The target is an rRNA adenine N(6)-methyltransferase from Agaricales, possibly a single domain of it.

Target sequence: MFQREFALRLVAKPNTALWSRLSANVQLYAKVDYLMHVGKNNFQPAPKVESSVVRVIPRDPPPPVRFEEFDGLGRIVFSRRNKTVHGNFMAKGVVEMLERNWRTWCSETNQIIEDDVNMKAKVEKILDDTGNLENRAAKMDVDDLLKLLSAFHDAGIHFA

Starting minibinder: MSDIDDKLIDIFAKIFESEVKEFEINVPEDGDIKIFTYREGNRIIIKIIDENEDESTTIIIEL

Computed backbone of the complex, before any changes:
């Protein structure tokens, strides 16, 4: 029930095995309905190919969130299934990438950059303040992800 | 798998960010999984065919 169950991942809910980055990205921007499954037991004679149909209705107006920022967060949060959100942020290269993006943002917004910046500590504080230090991607719904993204953006930390 | 999910996420991003005024139909291949994307009136259809599992998924995007 894994990589080849695209229809089920599209409609998956948090706290289920199929909840994924695909699930969160699509459900942020669209309503997703599982319409039909055509399997061997559903028809006589049985079809050779099992089929699933999903309907996707984009939200109008779209949420005021840049896709690249939301997906950028998701690439970190969902990167390792068996790790906490904190563990995924501490993976090799992640803090360094966030610091580069933060320095670009500071330059573009004329912020003063202090010599003693500790990006790891900034990330950990944001995770702690939002209640995500011990959290896991499987438990985070779209609203949880949006709140976390907003907290990073308030600190000038960007994912794309 | 991240490869197929990444491709699907990219397709959805183009559609959701209103970049689809002139939709380009691509037929990407990824081993035994084939993805077809095409427009049908006011709908965008994504069809995913897994030849190893004899399964397909049809995604209907209502514009």
């Amino acid at each position: 029930m894994f990589q080849r169950e695209f229809a089920l991942r599209l409609v998956a809910k948090p706290n289920t095995a199929l909840w994924s980055r695909l699930s969160a990205n699509v459900q942020l921007y669209a309503k997703v309905d599982y319409l039909m499954h055509v399997g061997k037991n559903n028809f006589q004679p049985a079809p050779k190919v099992e089929s699933s149909v999903v309907r996707v209705i984009p939200r109008d107006p779209p949420p005021p969130v840049r896709f690249e920022e939301f997906d950028g967060l998701g690439r970190i949060v969902f990167s390792r299934r068996n790790k906490t959100v904190h563990g995924n942020f501490m993976a090799k290269g992640v803090v360094e990438m966030l610091e580069r993006n933060w320095r670009t943002w500071c330059s573009e917004t004329n912020q003063i950059i202090e010599d003693d910046v500790n990006m790891k500590a900034k990330v950990e504080k944001i995770l702690d303040d939002t209640g995500n230090l011990e959290n896991r991607a499987a438990k985070m719904d779209v609203d949880d992800l949006l709140k976390l993204l907003s907290a990073f953006h308030d600190a000038g930390i960007h994912f794309a | 798998m991240s490869d197929i999910d990444d491709k699907l996420i990219d397709i959805f991003a183009k559609i959701f960010e209103s970049e689809v005024k002139e939709f380009e139909i691509n037929v990407p291949e990824d081993g035994d999984i084939k993805i077809f994307t095409y427009r049908e009136g006011n709908r965008i259809i994504i069809k995913i065919i897994d030849e190893n599992e004899d399964e397909s998924t049809t995604i209907i995007i209502e514009l």

All structures and verdicts here come from prediction and scoring of the interface, not from measured affinities.

## Mutant 1

Q: The binder's Ile9 packs against target Arg21, Leu22 and Phe67. Its Glu17 touches target Phe67 and hydrogen-bonds to that backbone, while its Glu62 rests on target Arg55 and Ile57. What do I9K, E17D and E62D do?

A: The mutant is far inferior by the score. Lys9 keeps Phe67 and forms a salt bridge with target Asp71, but sits near the like-charged target Arg75. Asp17 loses steady contact and Asp62 retains only a backbone bond. Lost packing probably outweighs the new bridge.

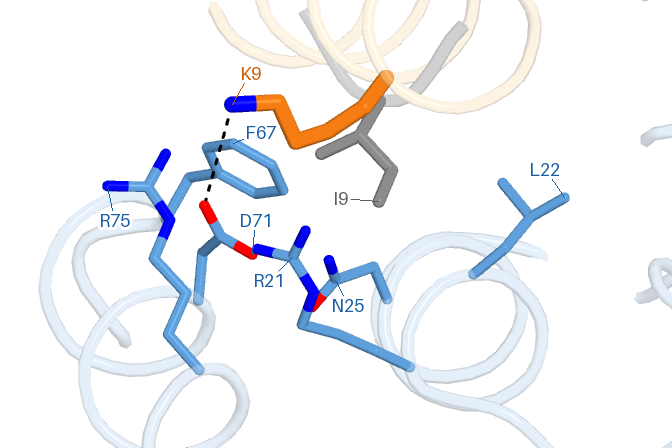
I9K beside target Arg21, Leu22, Phe67, Asp71 and Arg75, with the old side chain gray, the new one orange and target residues blue. Here and below, any dashes link polar atoms that lie close in one sampled model; the text goes by what most predictions agree on, which may be fewer bonds.

## Mutant 2

Q: Ser56, in the binder's fourth strand, pairs with the backbone of target Glu50 and Ser52 and hydrogen-bonds to target Ser51. What happens when S56I joins E17T and E62M?

A: A large impairment of binding is predicted, and the pose shifts. Ile56 trades those bonds for packing on target Gln3, Thr17 has no steady partner, and Met62 keeps only target Arg55. Disrupted strand pairing is the likely cost.

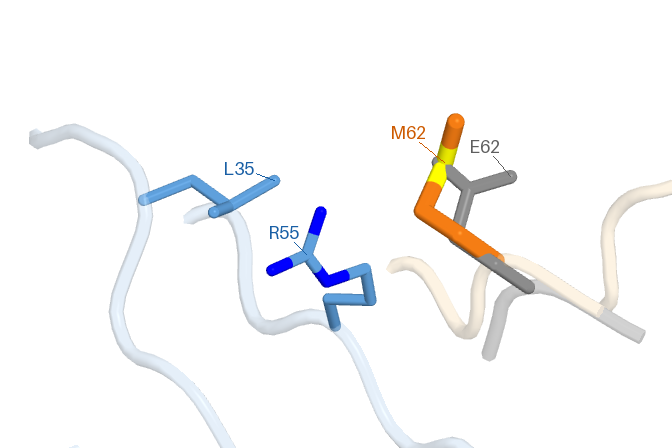
E62M near target Leu35 and Arg55, with the old binder laid onto the new pose.

## Mutant 3

Q: In the same binder strand, Thr58 makes backbone bonds to target Ser52 and Val54, and Ile60 to target Val54 and Val56 while touching target Val53. How do T58R and I60Y fare?

A: They score as inferior to the parent. The binder shifts, and neither new residue holds a steady contact. Thr and Ile are β-branched and favor strands, so these bulkier replacements may pair less well.

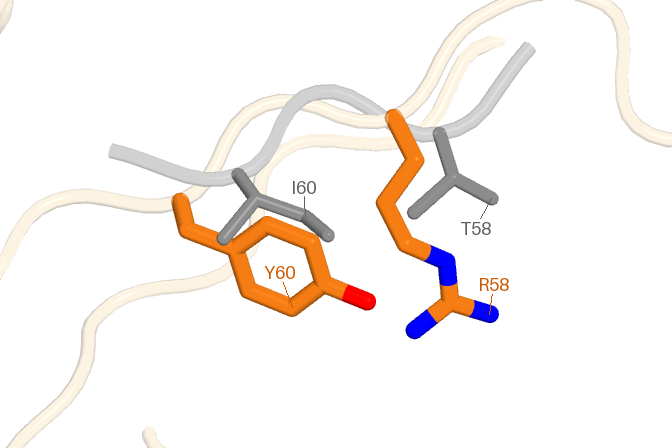
T58R and I60Y, with the old binder laid onto the new pose and no target residue near enough to draw.

## Mutant 4

Q: The binder's Lys7 has no steady contact, its Glu17 meets target Phe67, and its Ile59 packs on target Leu10 and Val56. What follows from K7Y, E17L and I59L?

A: The set is predicted to impair binding. Tyr7 finds no partner, and Leu17 only grazes target Tyr29 and Phe67. Leu59 keeps Leu10 but exchanges Val56 for target Phe6 and Val54. The binder's Ile4, Leu8 and Phe12 lose contacts too, suggesting a less snug helix.

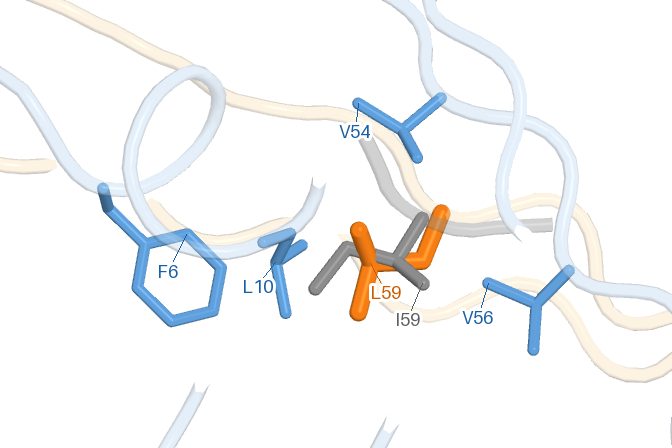
I59L among target Phe6, Leu10, Val54 and Val56.

## Mutant 5

Q: Phe16, on the binder's first helix, nestles among target Val26, Tyr29, Ala30, Val56 and Pro58; its Asp50 just brushes target Arg4. How does F16Y with D50N compare?

A: By the score, it is inferior. Tyr16 keeps only Tyr29 and Pro58, and Asn50 lightly touches target Gln3. The added hydroxyl probably suits this largely nonpolar pocket poorly.

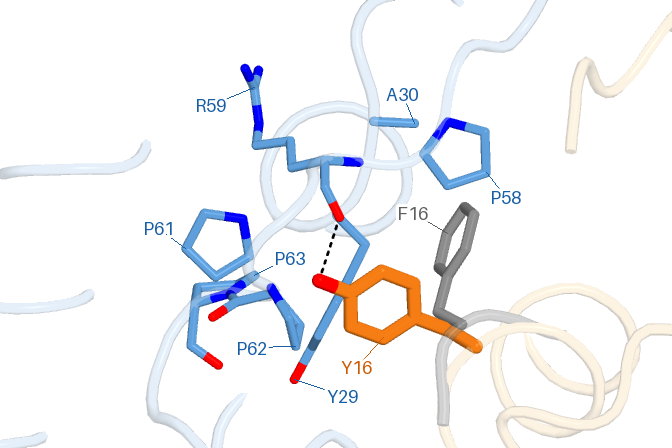
F16Y with target Tyr29, Ala30, Pro58 and nearby residues.

## Mutant 6

Q: The binder's Phe12 lies against target Leu10, Val26 and Val56, its Ile59 shares Leu10 and Val56, and its Ile60 touches target Val53. What is the effect of F12Y, I59A and I60K?

A: Predicted binding is greatly impaired, and the model cannot place the binder with confidence. Contacts therefore offer no explanation, though adding polarity and removing bulk could plausibly spoil a hydrophobic core.

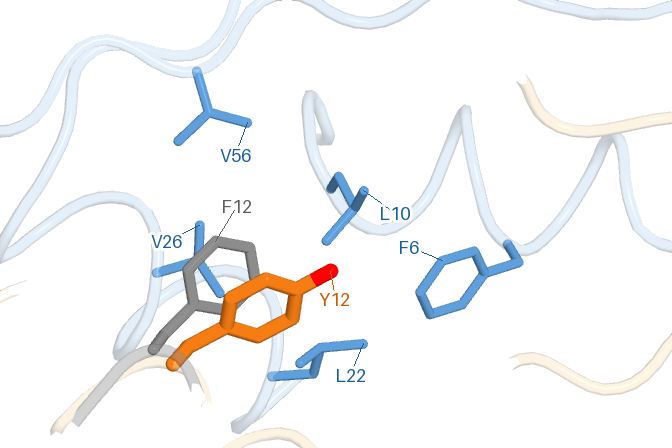
F12Y with target Phe6, Leu10, Leu22, Val26 and Val56.

## Mutant 7

Q: The binder's Ile9 covers target Leu22 and Phe67, its Phe16 fills the pocket by target Val26, and its Ser56 bonds to target Ser51. What comes of I9E, F16Q and S56V?

A: The score puts this mutant far below the parent. Glu9 gains a salt bridge to target Arg21 and a hydrogen bond to target Asn25, but lies near acidic target Asp71. Gln16 touches only target Tyr29. Val56 on the binder keeps the strand pairing without the Ser51 bond. The new polar links apparently cannot repay the lost hydrophobic burial.

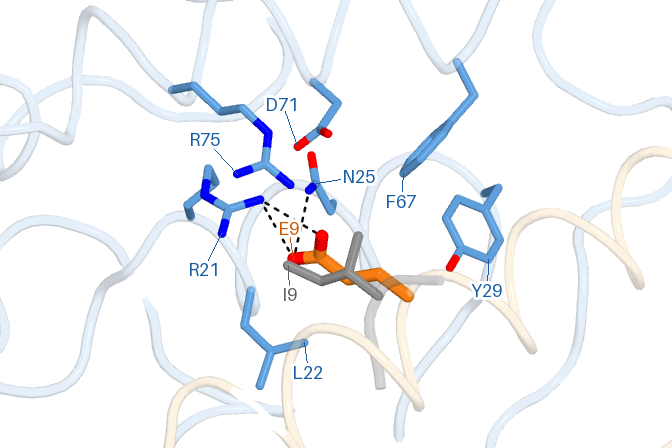
I9E beside target Arg21, Asn25, Phe67 and Asp71.

## Mutant 8

Q: The binder's Glu17 bonds to target Phe67 but lies near target Glu68. Its Thr57 touches target Ala7, and its Ile61 target Val56 and Pro58. What do E17K, T57V and I61V bring?

A: They are predicted to improve binding, and this mutant becomes the parent. Lys17 turns a like-charge encounter into a salt bridge with Glu68. Val57 packs on target Gln3 as well as Ala7, Val61 keeps both partners, and the binder's Asp50 now hydrogen-bonds to Gln3. Charge matching and extra packing may both contribute, but neither is tested alone.

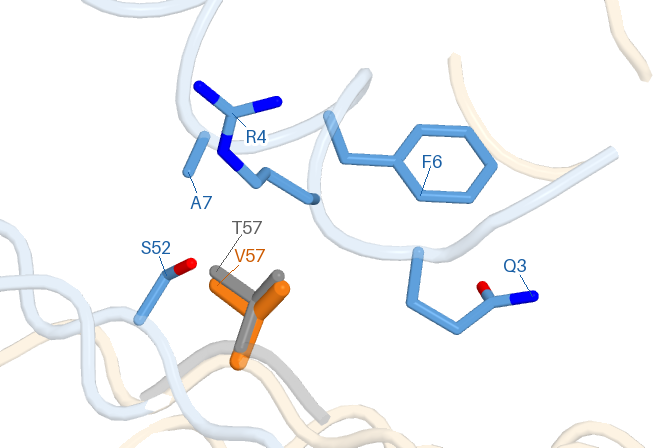
T57V near target Gln3, Phe6 and Ala7.

## Mutant 9

Q: In the new parent, Leu8 packs on target Leu22 and Lys17 pairs with target Glu68. What about L8Q and K17L?

A: The pair is inferior by the score. In a shifted pose, Gln8 bonds to the backbone of target Arg59 and Leu17 has no steady contact. The binder's Asp5 also loses its salt bridge to target Arg9. The helix seems to slip without its hydrophobic and charged anchors.

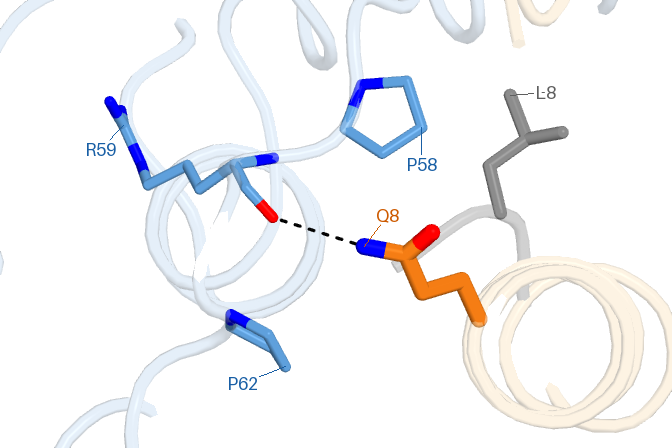
L8Q near target Pro58, Arg59 and Pro62, with the old binder laid onto the new pose.

## Mutant 10

Q: The parent's Leu8 touches target Leu22, its Phe16 target Tyr29, Ala30 and Pro58, and its Glu62 target Arg55 and Ile57. How do L8I, F16Y and E62D perform?

A: Binding is predicted to suffer. Ile8 adds target Phe6, but the shorter Asp62 loses Ile57. Tyr16 leaves Ala30 and Pro58 to touch target Pro62 and bond to the backbone of target Pro63. Its hydroxyl may draw the ring out of the pocket.

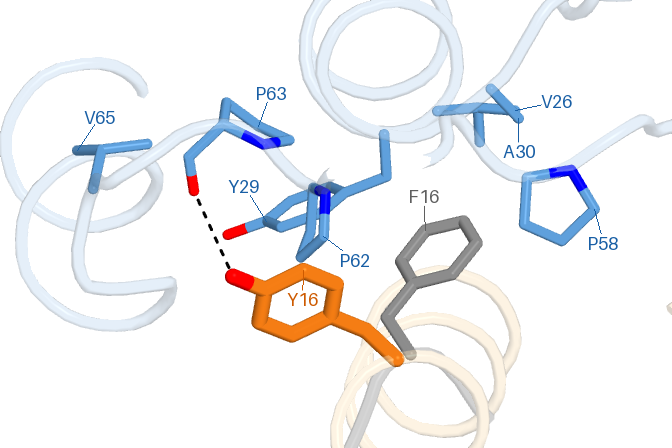
F16Y with target Tyr29, Ala30, Pro58, Pro62 and Pro63.

## Mutant 11

Q: The binder's Phe16 and Val61 both touch target Pro58, and Val61 also meets target Val56. What if F16Y accompanies V61Y?

A: The result is inferior by the score. Tyr61 keeps both contacts, while Tyr16 again moves toward target Pro62, and the binder's Phe12 loses Val56. Three setbacks involving F16Y cast suspicion on it, although it always comes with other replacements.

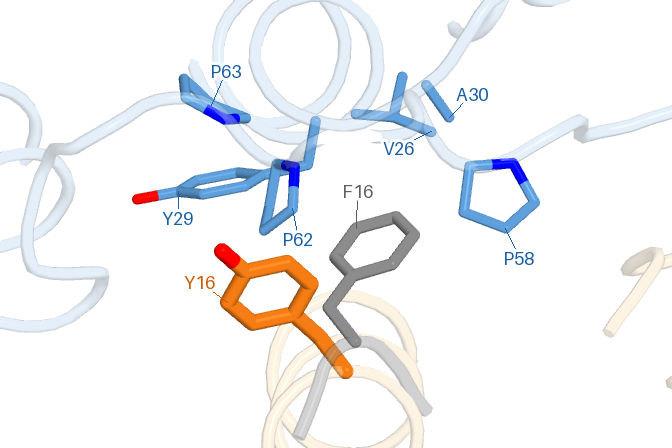
F16Y among target Val26, Tyr29, Ala30, Pro58 and Pro62.

## Mutant 12

Q: The binder's Ala13 packs on target Phe67, and its Asp54 pairs with the backbone of target Glu50. What do A13V and D54E change?

A: The score is about level, so the parent stays. Val13 keeps Phe67, and Glu54 keeps the backbone bond while adding a salt bridge to target Lys40. A bridge at the interface's edge may gain little over contact with water.

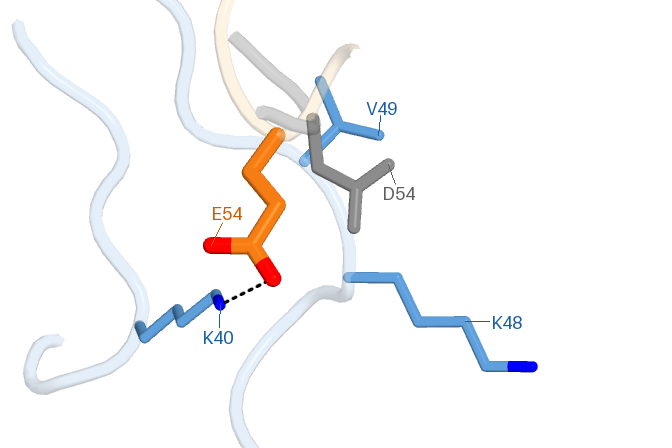
D54E near target Lys40, Lys48 and Val49.

## Mutant 13

Q: Asp30 and Gly31 sit in a binder loop with no steady target contact. How do D30S and G31D score?

A: Predicted binding is essentially unchanged, and neither is kept. The new residues also lack steady contacts, which probably explains the indifference.

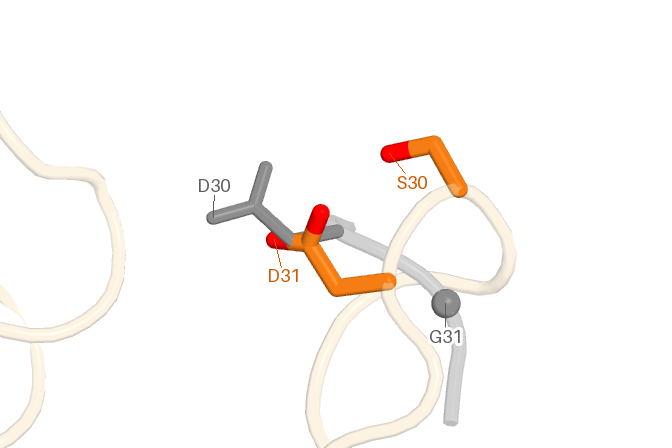
D30S and G31D, with no target residue close enough to draw.

## Mutant 14

Q: The binder's Ala13 rests on target Phe67, and its Asp50 touches and hydrogen-bonds to target Gln3. What results from A13G and D50N?

A: This mutant is superior by the score and takes over as parent. Gly13 scarcely reaches Phe67, Asn50 packs on Gln3 without the hydrogen bond, and the binder's Ile59 loses target Val56. These contacts do not explain the gain, and neither replacement can be credited alone.

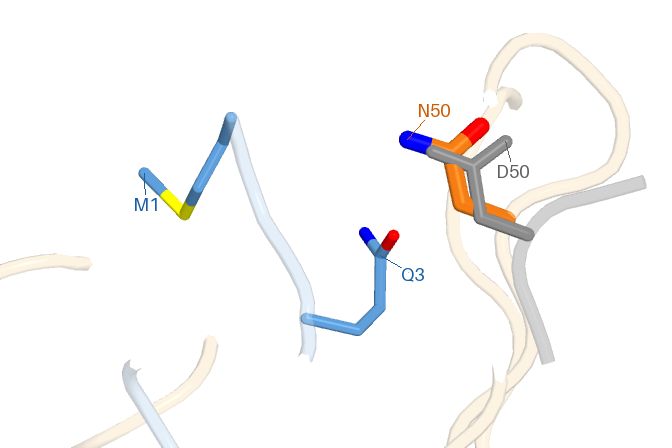
D50N beside target Met1 and Gln3.

## Mutant 15

Q: The parent's Ile48 packs on target Phe6, and its Ser56 bonds to target Glu50, Ser51 and Ser52. Do I48L and S56T matter?

A: The score hardly moves, and the parent stands. Leu48 still meets Phe6, now joined by the binder's Ile33. Thr56 preserves all the bonds, presumably helped by retaining a small side chain with a hydroxyl.

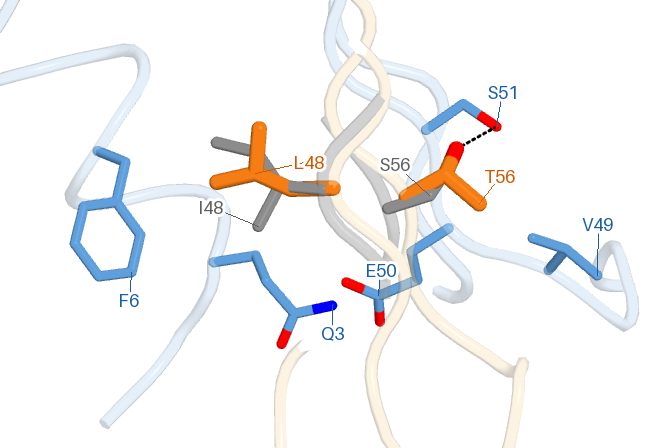
I48L and S56T with target Gln3, Phe6, Glu50 and Ser51.

## Mutant 16

Q: The binder's Ser2 skims target Met1, Phe6 and Arg9, and its Asp5 bridges to Arg9 while touching Phe6 and target Leu22. What do S2D and D5E do alongside S56T?

A: They are predicted to leave binding much as it is, and are not carried forward. Asp2 has no steady contact. Glu5 loses Phe6 but keeps the bridge and adds a hydrogen bond to target Ser20, while Thr56 again bonds as serine does. Either acid seems to serve at binder position 5.

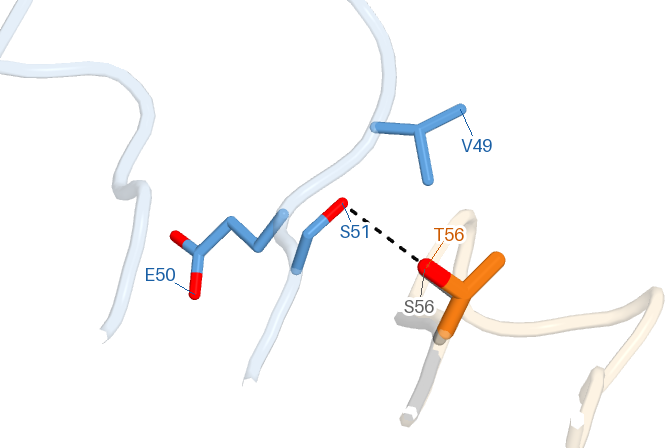
S56T beside target Val49, Glu50 and Ser51.

## Mutant 17

Q: The parent's Phe12 contacts target Leu10, Leu22, Val26 and Val56, its Glu62 target Arg55 and Ile57, and its Leu63 grazes target Pro58. How do F12L, E62A and L63F compare?

A: Together they are predicted to impair binding. Leu12 only brushes Leu10 and Val26, and Ala62 keeps just its backbone bond. Phe63 packs on Pro58, but this probably cannot offset the two smaller side chains.

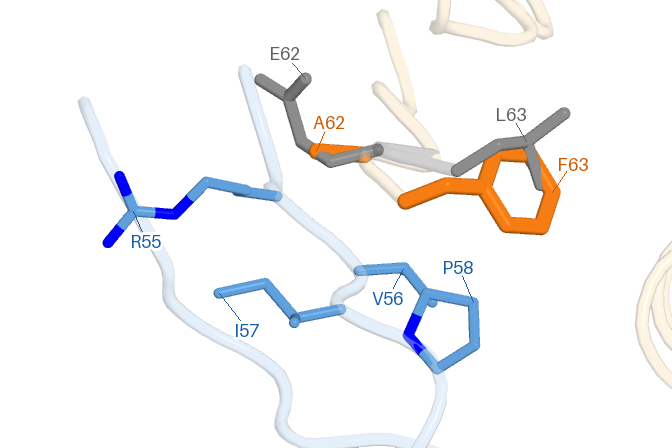
E62A and L63F along target Arg55, Val56, Ile57 and Pro58.

## Mutant 18

Q: The binder's Ile48 touches target Phe6, its Val57 target Gln3 and Ala7, and its Ile60 target Val53 within the paired strands. What follows from I48V, V57T and I60Q?

A: The mutant is far inferior by the score. It adopts a different pose, with no steady contact from any of the three. Thr57 sits at the interface in the starting design, so the other replacements, or the combination, are likelier causes.

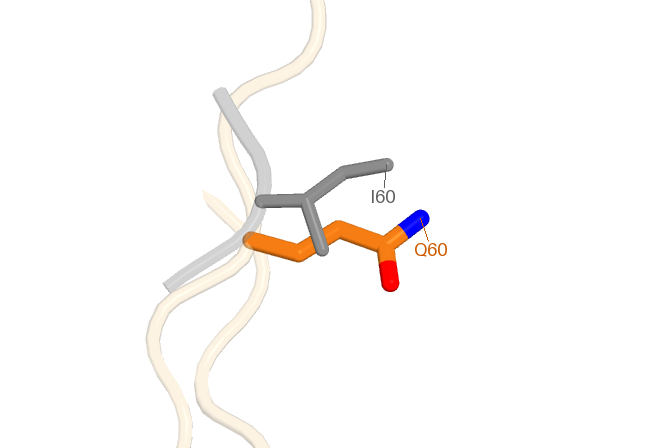
I60Q, with the old binder laid onto the new pose and no target residue near enough to draw.

## What the target wants

The best design is mutant 14, which carries A13G, E17K, D50N, T57V and I61V. It is superior to the start by the score, and its interface is predicted with confidence.

Final sequence: MSDIDDKLIDIFGKIFKSEVKEFEINVPEDGDIKIFTYREGNRIIIKIINENEDESVTIIVEL

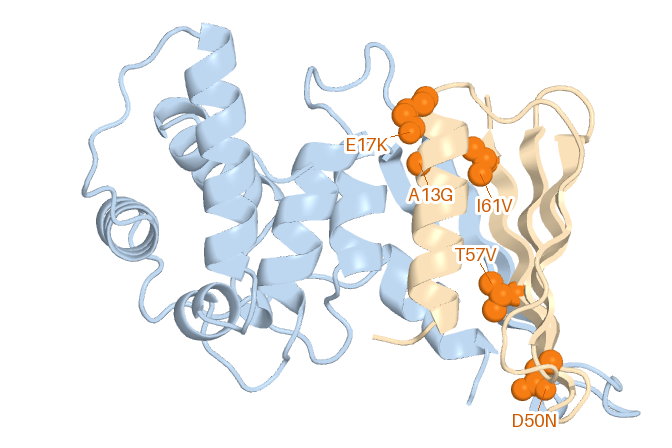
The final complex, with the target pale blue, the binder pale orange and side chains that differ from the start as orange spheres.

The predictions favor a hydrophobic helix face beside a strand that pairs with the target's own. On the binder's helix, aliphatic residues at 8 and 9 cover target Phe6, Leu22 and Phe67, while Phe12 and Phe16 fill the surface around target Leu10, Val26, Tyr29 and Pro58. Around this core, they favor an acid at binder position 5 for target Arg9 and lysine at 17 for target Glu68.

Binder residues 54 to 62 supply backbone bonds to the target strand from Glu50 to Val56. The better-scoring designs have Ser or Thr at 56, β-branched residues from 57 to 61, and Glu at 62 to reach target Arg55 and Ile57.

The predictions disfavor polar replacements at binder positions 8, 9, 12 and 16, including tyrosine for phenylalanine, a smaller residue at 12, and changes at 58 or 60 that unsettle the strand pairing. Because replacements always come in groups, these preferences are inferred from recurring patterns rather than from single changes.